# Editing a nanobody against an SH3 domain-containing protein

Our target is an SH3 domain-containing protein from Comamonadaceae.

Target sequence: MVSVARPEINMRAGAGTQHPTLWSLSQGYPLQVTGRSGSWLKVRDFENDTGWVYRPLVNTTPHHIVKSKVANIRSAPSTRSRVLGKAERGEVLRTLDRRADWVKVQQEGGLRGWVSKPLLWGW

Starting nanobody, numbered sequentially along the chain: QVQLVESGGGSVQAGGSLRLSCAASGSTSDIYYMGWFRQAPGKEREGVAALRTSGGTTYYADSVKGRFTVSLDNAKNTVYLQMNSLKPEDTALYYCAATTRAKGTGLPIYAFEYWGQGTQVTVSA

Co-folded model of the target and the binder:
Amino acid sequence: MVSVARPEINMRAGAGTQHPTLWSLSQGYPLQVTGRSGSWLKVRDFENDTGWVYRPLVNTTPHHIVKSKVANIRSAPSTRSRVLGKAERGEVLRTLDRRADWVKVQQEGGLRGWVSKPLLWGW
Amino acid sequence: QVQLVESGGGSVQAGGSLRLSCAASGSTSDIYYMGWFRQAPGKEREGVAALRTSGGTTYYADSVKGRFTVSLDNAKNTVYLQMNSLKPEDTALYYCAATTRAKGTGLPIYAFEYWGQGTQVTVSA
Repeated sequence: MVSVARPEINMRAGAGTQHPTLWSLSQGYPLQVTGRSGSWLKVRDFENDTGWVYRPLVNTTPHHIVKSKVANIRSAPSTRSRVLGKAERGEVLRTLDRRADWVKVQQEGGLRGWVSKPLLWGW
Repeated sequence: QVQLVESGGGSVQAGGSLRLSCAASGSTSDIYYMGWFRQAPGKEREGVAALRTSGGTTYYADSVKGRFTVSLDNAKNTVYLQMNSLKPEDTALYYCAATTRAKGTGLPIYAFEYWGQGTQVTVSA
């Protein structure tokens, strides 16, 4: 697993800047590494799209992305706890902690809380 | 499946305005972006404007920023393109498009899975 380390990077059709951009990905976007060619990583994302990213533009800082339509961000790792906020499909969340079925996350705006793990894709 | 039906095309003189509409029907609950593309004669289809169906985030091609506005009426599942200060180079067949992909920060044509038949916009000098 890697995540995007710059505000915006290209996921390309092949290993090299001569190959067209398929997707533009935002900072923290989580990617599964499936291969390597030189300084390029072959990757797959939460929507099962594949492509190539330049290795220096990614790192191993843990992130998750919301794969459900909506996810509640809660005060504790329990469905009985208060909902502090919500995140929508495709929203990238910084991973702070993990427990069995829960992930502690931080939204871009700074809100911290717990999200049910089946609603997320990432580390 | 999603069906997209465009309307509102026509002929105007340069400096004029048109408003395009695109009604979406079918399985629309999984659509995360809707937008507009255009294709002028002899040119490749290009992105014009798009929006996220929730939250209202919008994207515009540089050539139309400040002149075109994309908007959504969720109650009617209808996306609009308000085109102001039209120029002859805006002449094209305009297509409505939709995608189930929730990722992205641009208007990549291959990201869009559903397409309308197109509506012609002609801007005379």

Every structure and binding outcome here is a computer prediction, with nothing measured in the lab.

## Step 1: R to T at position 52, A to V at position 102

In the binder's CDR2, R52 forms a salt bridge with target E88 and a hydrogen bond to the backbone of target R89. In CDR3, A102 rests against R89 and hydrogen-bonds through its backbone to target E47.

Our verdict on the pair: probably a far worse binder. No reliable pose emerges. Threonine lacks arginine's reach and charge, and valine may crowd a snug site, but we cannot separate the two.

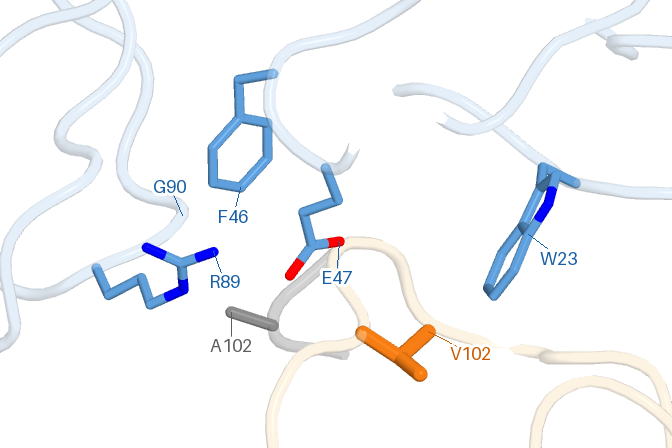
A to V at position 102, laid onto the parent's pose near W23, E47 and R89, with old side chains gray, new ones orange and target residues blue. Only one of the repeated predictions is pictured each time, with dashes for its possible hydrogen bonds; the discussion ignores those that don't recur across predictions.

## Step 2: Y to P at position 32, R to Y at 52, S to R at 54, P to R at 108

The binder's Y32, in CDR1, lies against target R89. Its R52 and S54 both engage target E88, while P108 in CDR3 grazes target L22.

The predicted effect on binding, judged against the parent, the best design so far, is a large reduction. Placement becomes uncertain. Moving the arginine from 52 to 54 evidently does not rescue this combination.

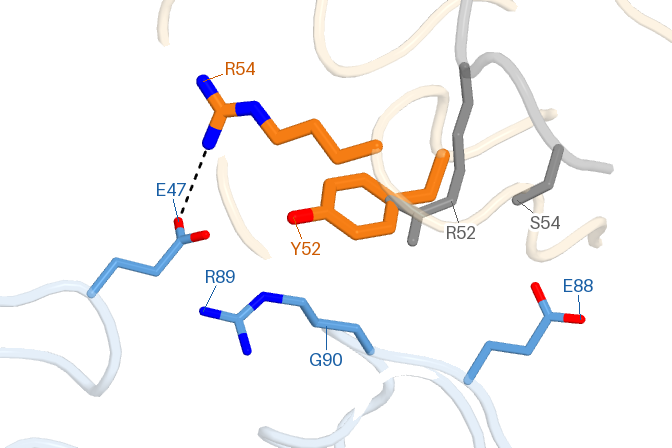
R to Y at position 52 and S to R at 54, near target E88 and R89.

## Step 3: A to V at position 102, Y to R at 110

Binder A102 sits by target E47 and R89. Y110, also in CDR3, leans on target L22 and hydrogen-bonds to the backbone from T21 to W23.

In this variant, predicted recognition of the target is far poorer, with no dependable pose. Arginine may be a poor substitute for a ring beside leucine, though valine is again a suspect.

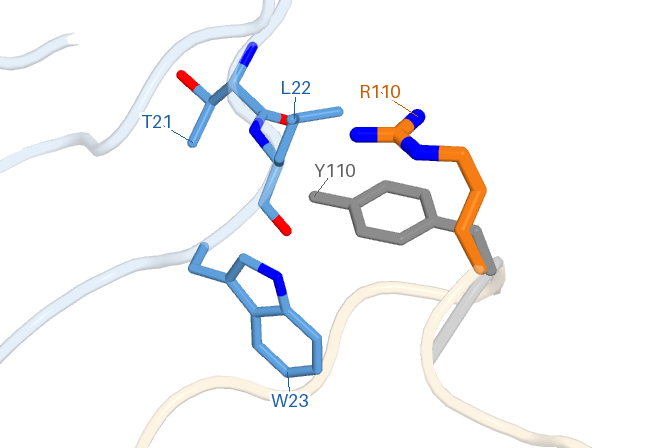
Y to R at position 110, laid onto the parent's pose beside target T21, L22 and W23.

## Step 4: S to R at position 29, Y to Q at 32, A to V at 102, T to P at 105

Binder S29, in CDR1, brushes target K69, and T105, in CDR3, brushes target S24. Y32 and A102 both meet target R89.

We mark this one as probably a much worse binder. Its position is unresolved. Changing both residues that pack against R89 could be the trouble, as could a proline constraining CDR3.

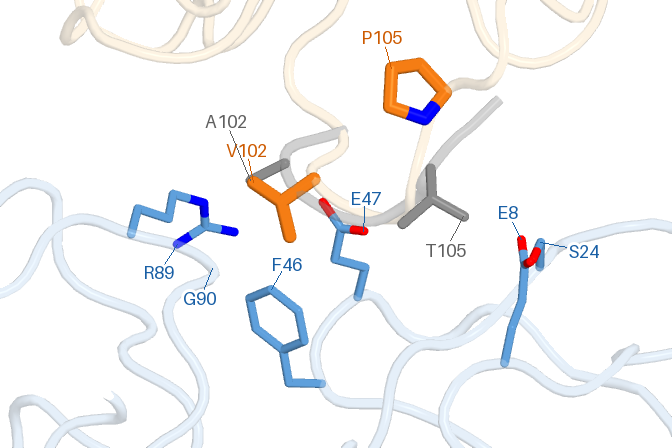
A to V at position 102 and T to P at 105, with target S24, E47 and R89.

## Step 5: R to Y at position 52, S to R at 54, R to I at 101, T to H at 105

Binder R52 and S54 hold target E88, and T105 skims S24. R101, in CDR3, lies against target W23 and E47 and makes a salt bridge with D49.

Against the parent, predicted binding falls sharply, and no convincing pose remains. Removing the arginines that pair with E88 and D49 plausibly weakens both acidic sites at once.

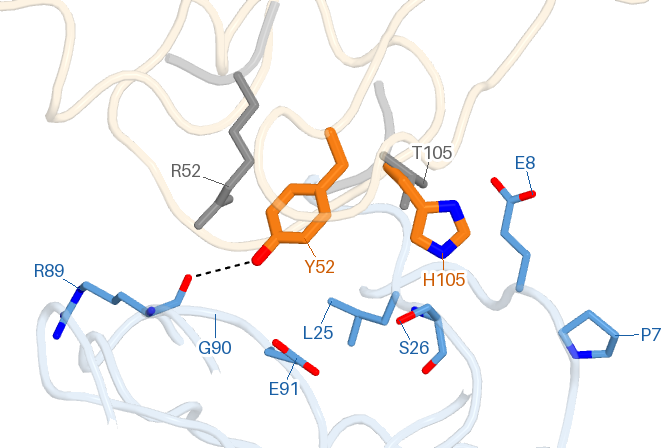
T to H at position 105 and R to Y at 52, with target E8, S26 and R89.

## Step 6: S to R at position 29, D to E at 30, G to R at 104, P to A at 108

All of these binder residues touch lightly: S29 and D30 at target K69, G104 at target S24, and P108 at target L22.

Here, predicted recognition is better, and this variant becomes the parent. Binder R29 hydrogen-bonds to K69 through backbone, while R104 lies against S24 and forms a salt bridge with target E8. E30 and A108 make no lasting contact. The gain may come from adding bonds while sparing the established ones, but no single edit can claim it.

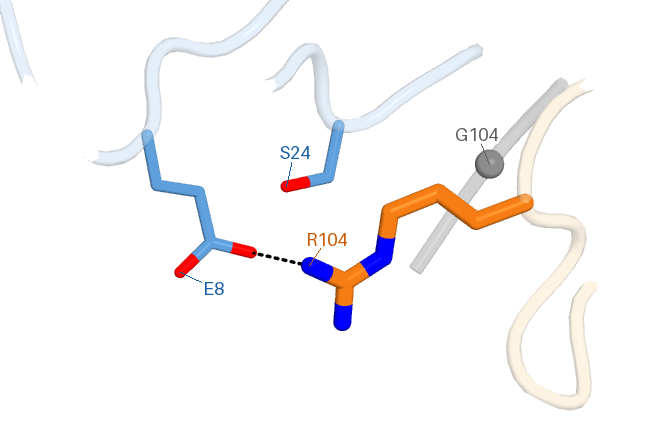
G to R at position 104, beside target E8 and S24.

## Step 7: E to D at position 30, R to G at 104

Both edits restore starting residues. Binder E30 has no steady partner, while R104 engages target E8 and S24.

The verdict: probably a better binder, and our new parent, carrying R29 and A108 forward. D30 now forms a salt bridge with target K69, and G104 makes a backbone-to-backbone hydrogen bond with S24.

Nearby, binder K103 adds packing against target L25 and D45, and A108 settles on target T21. Binder R101 loses its packing on W23, and Y110 its hydrogen bond to T21. Flexible glycine may let CDR3 fit the target's strand more closely, and the E8 salt bridge appears dispensable.

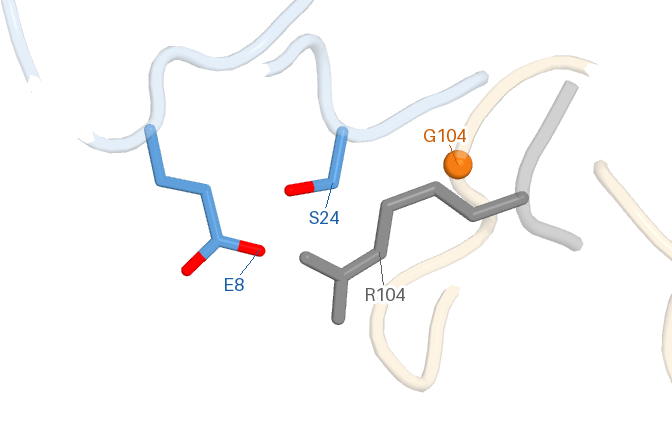
R to G at position 104, beside target E8 and S24.

## Step 8: R to N at position 101, G to S at 104, T to P at 105, Y to I at 110

Along CDR3, R101 pairs with target D49, G104 bonds to S24, T105 grazes W23 and S24, and Y110 now rests on P20 and L22.

The computed effect on binding, relative to the parent, is a large reduction. The pose is unreliable. Asparagine cannot supply the salt bridge, and the other edits may reshape the loop.

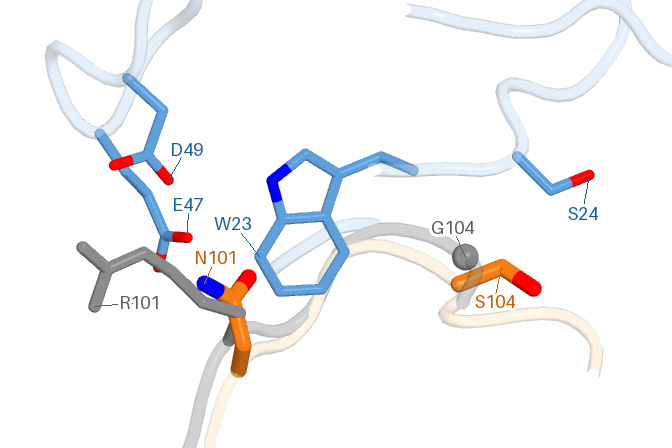
R to N at position 101 and G to S at 104, with target S24, E47 and D49.

## Step 9: S to Y at position 54, T to L at 100, K to R at 103, G to P at 106

Binder K103 forms salt bridges with target D45, E47 and D49 and packs against W23, L25 and Y29. Binder S54 bonds to target E88, while T100 and G106 in CDR3 skim target E47 and S24, respectively.

Predicted recognition is much poorer, with no trustworthy pose. Arginine keeps the charge, but its broad tip may not fit where lysine does. The accompanying edits leave that open.

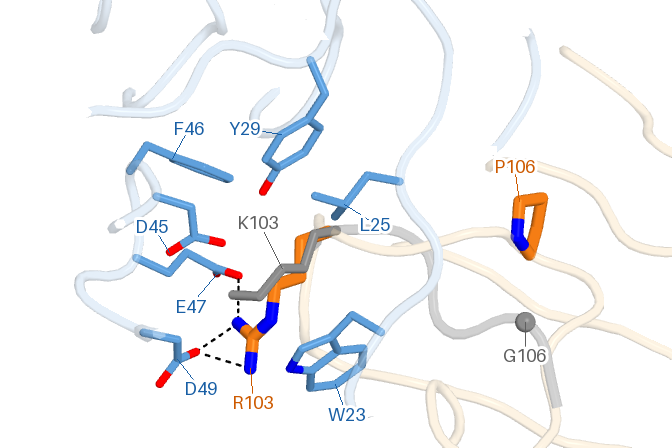
K to R at position 103 and G to P at 106, with target W23, D45, E47 and D49.

## Step 10: R to Y at position 29, R to L at 101, G to R at 104, G to F at 106

Binder R29 bonds to target K69, R101 pairs with D49, G104 bonds to S24, and G106 lightly touches S24.

This reads as probably a far worse binder, one that cannot be placed with confidence. Since R104 was accommodated in step 6, suspicion falls more on the other edits, including the lost charge at 101.

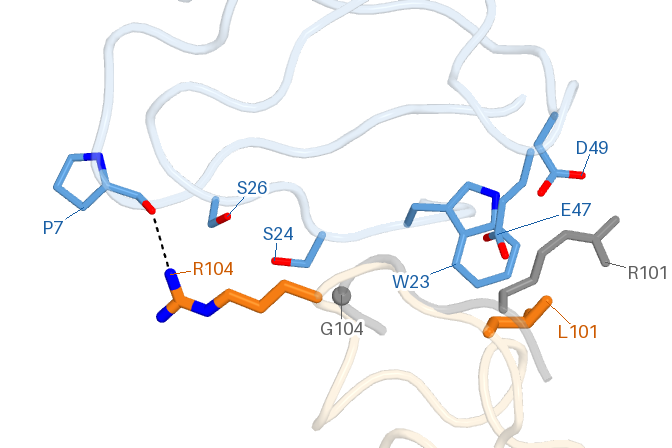
G to R at position 104 and R to L at 101, with target S24, E47 and D49.

## Step 11: Y to N at position 32, T to N at 100, Y to W at 110, A to L at 111

Binder Y32 meets target R89, and Y110 covers P20 and L22. The binder's T100 grazes target E47, and A111 in CDR3 grazes L22 and W23.

Judged against the parent, predicted binding drops steeply. The nanobody adopts a different pose: W110 lies on target P7 and E8, L111 lies on E8, N100 brushes W23, and N32 has no stable partner. The larger side chains may not fit the original site.

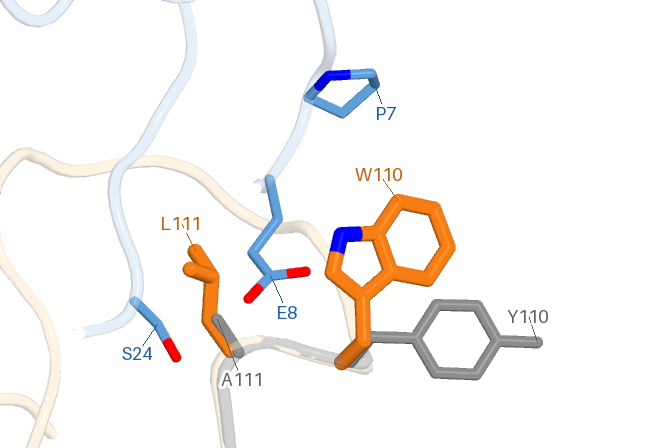
Y to W at position 110 and A to L at 111, with the old binder laid onto the new pose near target P7, E8 and S24.

## Step 12: Y to R at position 32, Y to R at 59, R to E at 101, T to S at 105

Binder Y32 rests on target R89, and R101 pairs with D49. Y59, in CDR2, just reaches target E8, as T105 does W23 and S24.

In this variant, modelled recognition is far poorer, and the pose is uncertain. Repulsion is a plausible cause, since the edits would put arginine by target R89 and glutamate by target D49.

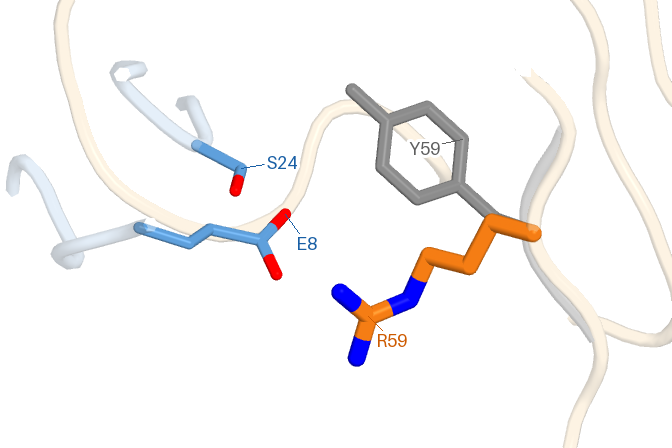
Y to R at position 59, laid onto the parent's pose near target E8 and S24.

## Step 13: T to N at position 105, G to A at 106, Y to L at 110, A to G at 111

Binder Y110 lies on target P20 and L22. T105, G106 and A111 make only glancing contact along the target's L22 to S24 strand.

Our call: probably a much worse binder. L110 packs along target T21 to W23, G111 grazes W23, and N105 and A106 have no steady contact. Binder Y32 gains a hydrogen bond to target R89, and R101 regains W23. However, binder D30, R52 and S54 lose their bonds to K69, R89 and E88, respectively. Editing CDR3 seems to disturb the other loops.

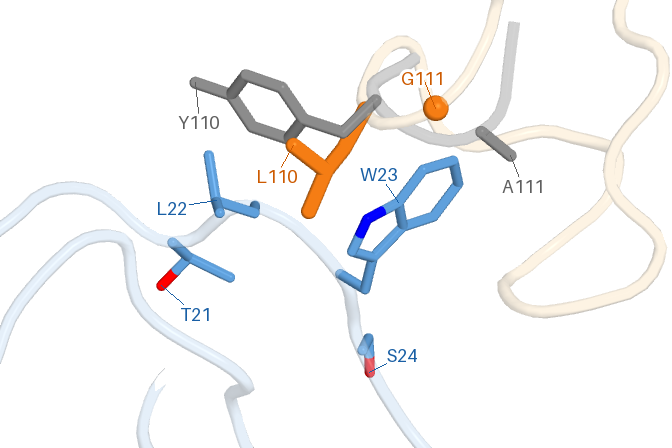
Y to L at position 110 and A to G at 111, with the old binder laid onto the new pose beside target T21 to S24.

## Step 14: R to Y at position 29, K to F at 103, T to Q at 105, A to L at 111

Binder R29 bonds to target K69, and K103 sits among D45, E47 and D49. The binder's T105 and A111 both skim target W23.

The expected effect on binding is a large reduction from the parent, with no credible pose. Phenylalanine could suit the aromatic neighbors, but would leave the acidic cluster without lysine's charge.

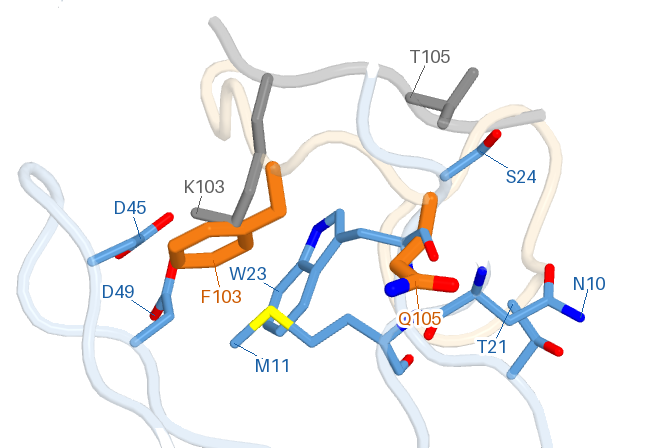
K to F at position 103 and T to Q at 105, laid onto the parent's pose near target W23, D45 and D49.

## Step 15: Y to W at position 59, R to D at 101, K to E at 103, G to A at 104

Binder R101 and K103 face the target's acidic cluster, G104 bonds to target S24, and Y59 brushes target E8.

Predicted recognition is far poorer, and no pose is convincing. Acids at both 101 and 103 are likely repelled by that cluster.

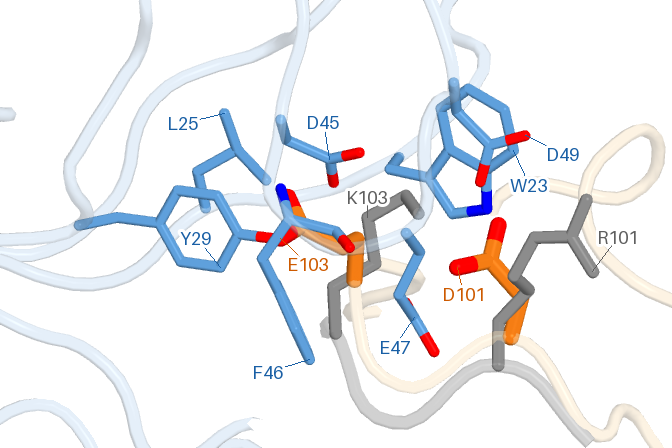
K to E at position 103 and R to D at 101, laid onto the parent's pose near target D45, E47 and D49.

## Step 16: K to Q at position 103, A to V at 111

Binder K103 bridges target D45, E47 and D49, while A111 only grazes target L22 and W23.

We label this probably a far worse binder, again without a reliable pose. Glutamine is polar and fairly long but uncharged. This is our best hint that charge matters at 103, although valine may contribute.

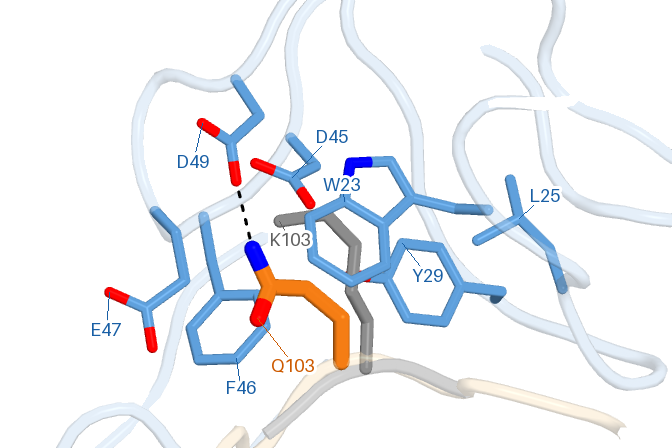
K to Q at position 103, among target W23, D45, E47 and D49.

## Step 17: G to V at position 104, A to S at 108

Binder G104 bonds to the backbone of target S24, and A108 rests on target T21.

The predicted effect, judged against the parent, is a reduction in binding. V104 merely brushes target W23, and S108 brushes T21 and L22. Binder R101 regains W23, but D30 loses K69, and K103 loses its L25 packing and backbone bond to E47. Branched valine may shift the loop, or serine may pack less well.

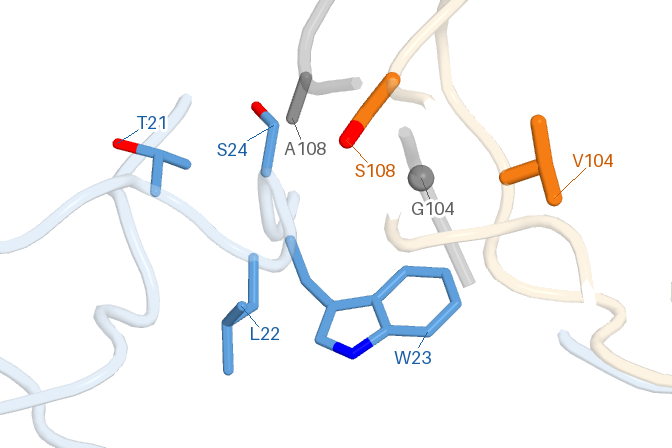
A to S at position 108 and G to V at 104, beside target T21 to S24.

## Step 18: R to H at position 29, Y to R at 32, R to I at 52, G to L at 104

Binder R29 bonds to target K69, and G104 to S24. The binder's Y32 packs against target R89, whose backbone accepts a hydrogen bond from binder R52.

Computed recognition is much poorer, and placement is uncertain. Isoleucine's side chain cannot make that bond, and arginine at 32 may repel R89.

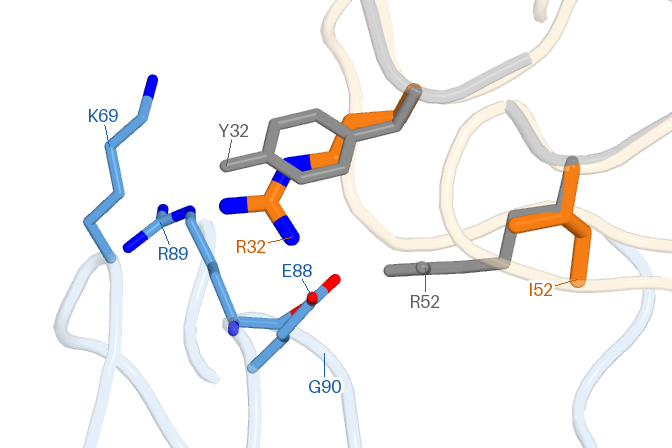
Y to R at position 32 and R to I at 52, laid onto the parent's pose near target K69, E88 and R89.

## The design we carry forward

The best design comes from step 7. It differs from the start only by S to R at position 29 and P to A at 108, yet is predicted to bind far better, with a confidently modelled interface.

Final sequence: QVQLVESGGGSVQAGGSLRLSCAASGSTRDIYYMGWFRQAPGKEREGVAALRTSGGTTYYADSVKGRFTVSLDNAKNTVYLQMNSLKPEDTALYYCAATTRAKGTGLAIYAFEYWGQGTQVTVSA

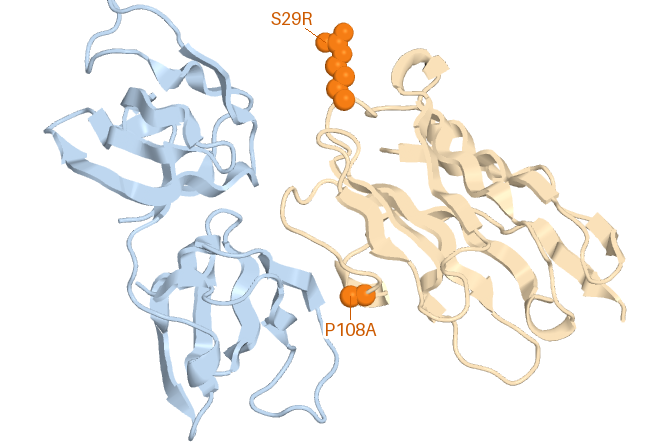
The final complex, with the target pale blue, the binder pale orange and side chains that differ from the start as orange spheres.

## What this target wants

The predictions favor positive charge facing the target's D45, E47 and D49: lysine at binder position 103, its stem packed among W23, L25 and Y29, and arginine at 101. Around these they favor small residues, with A102 by target E47 and R89, G104 bonding to S24, and A108 on T21. Binder Y110 supplies a ring against P20 and L22.

From the other loops, they favor tyrosine at 32 against target R89, hydrogen bonding from R52 and S54 to R89 and E88, and R29 with an acidic D30 beside target K69.

They disfavor neutral or acidic residues at 101 and 103, branched side chains at 102 and 104, and replacing the tyrosines at 32 and 110. Because the edits always come in groups, these preferences are inferred from combinations.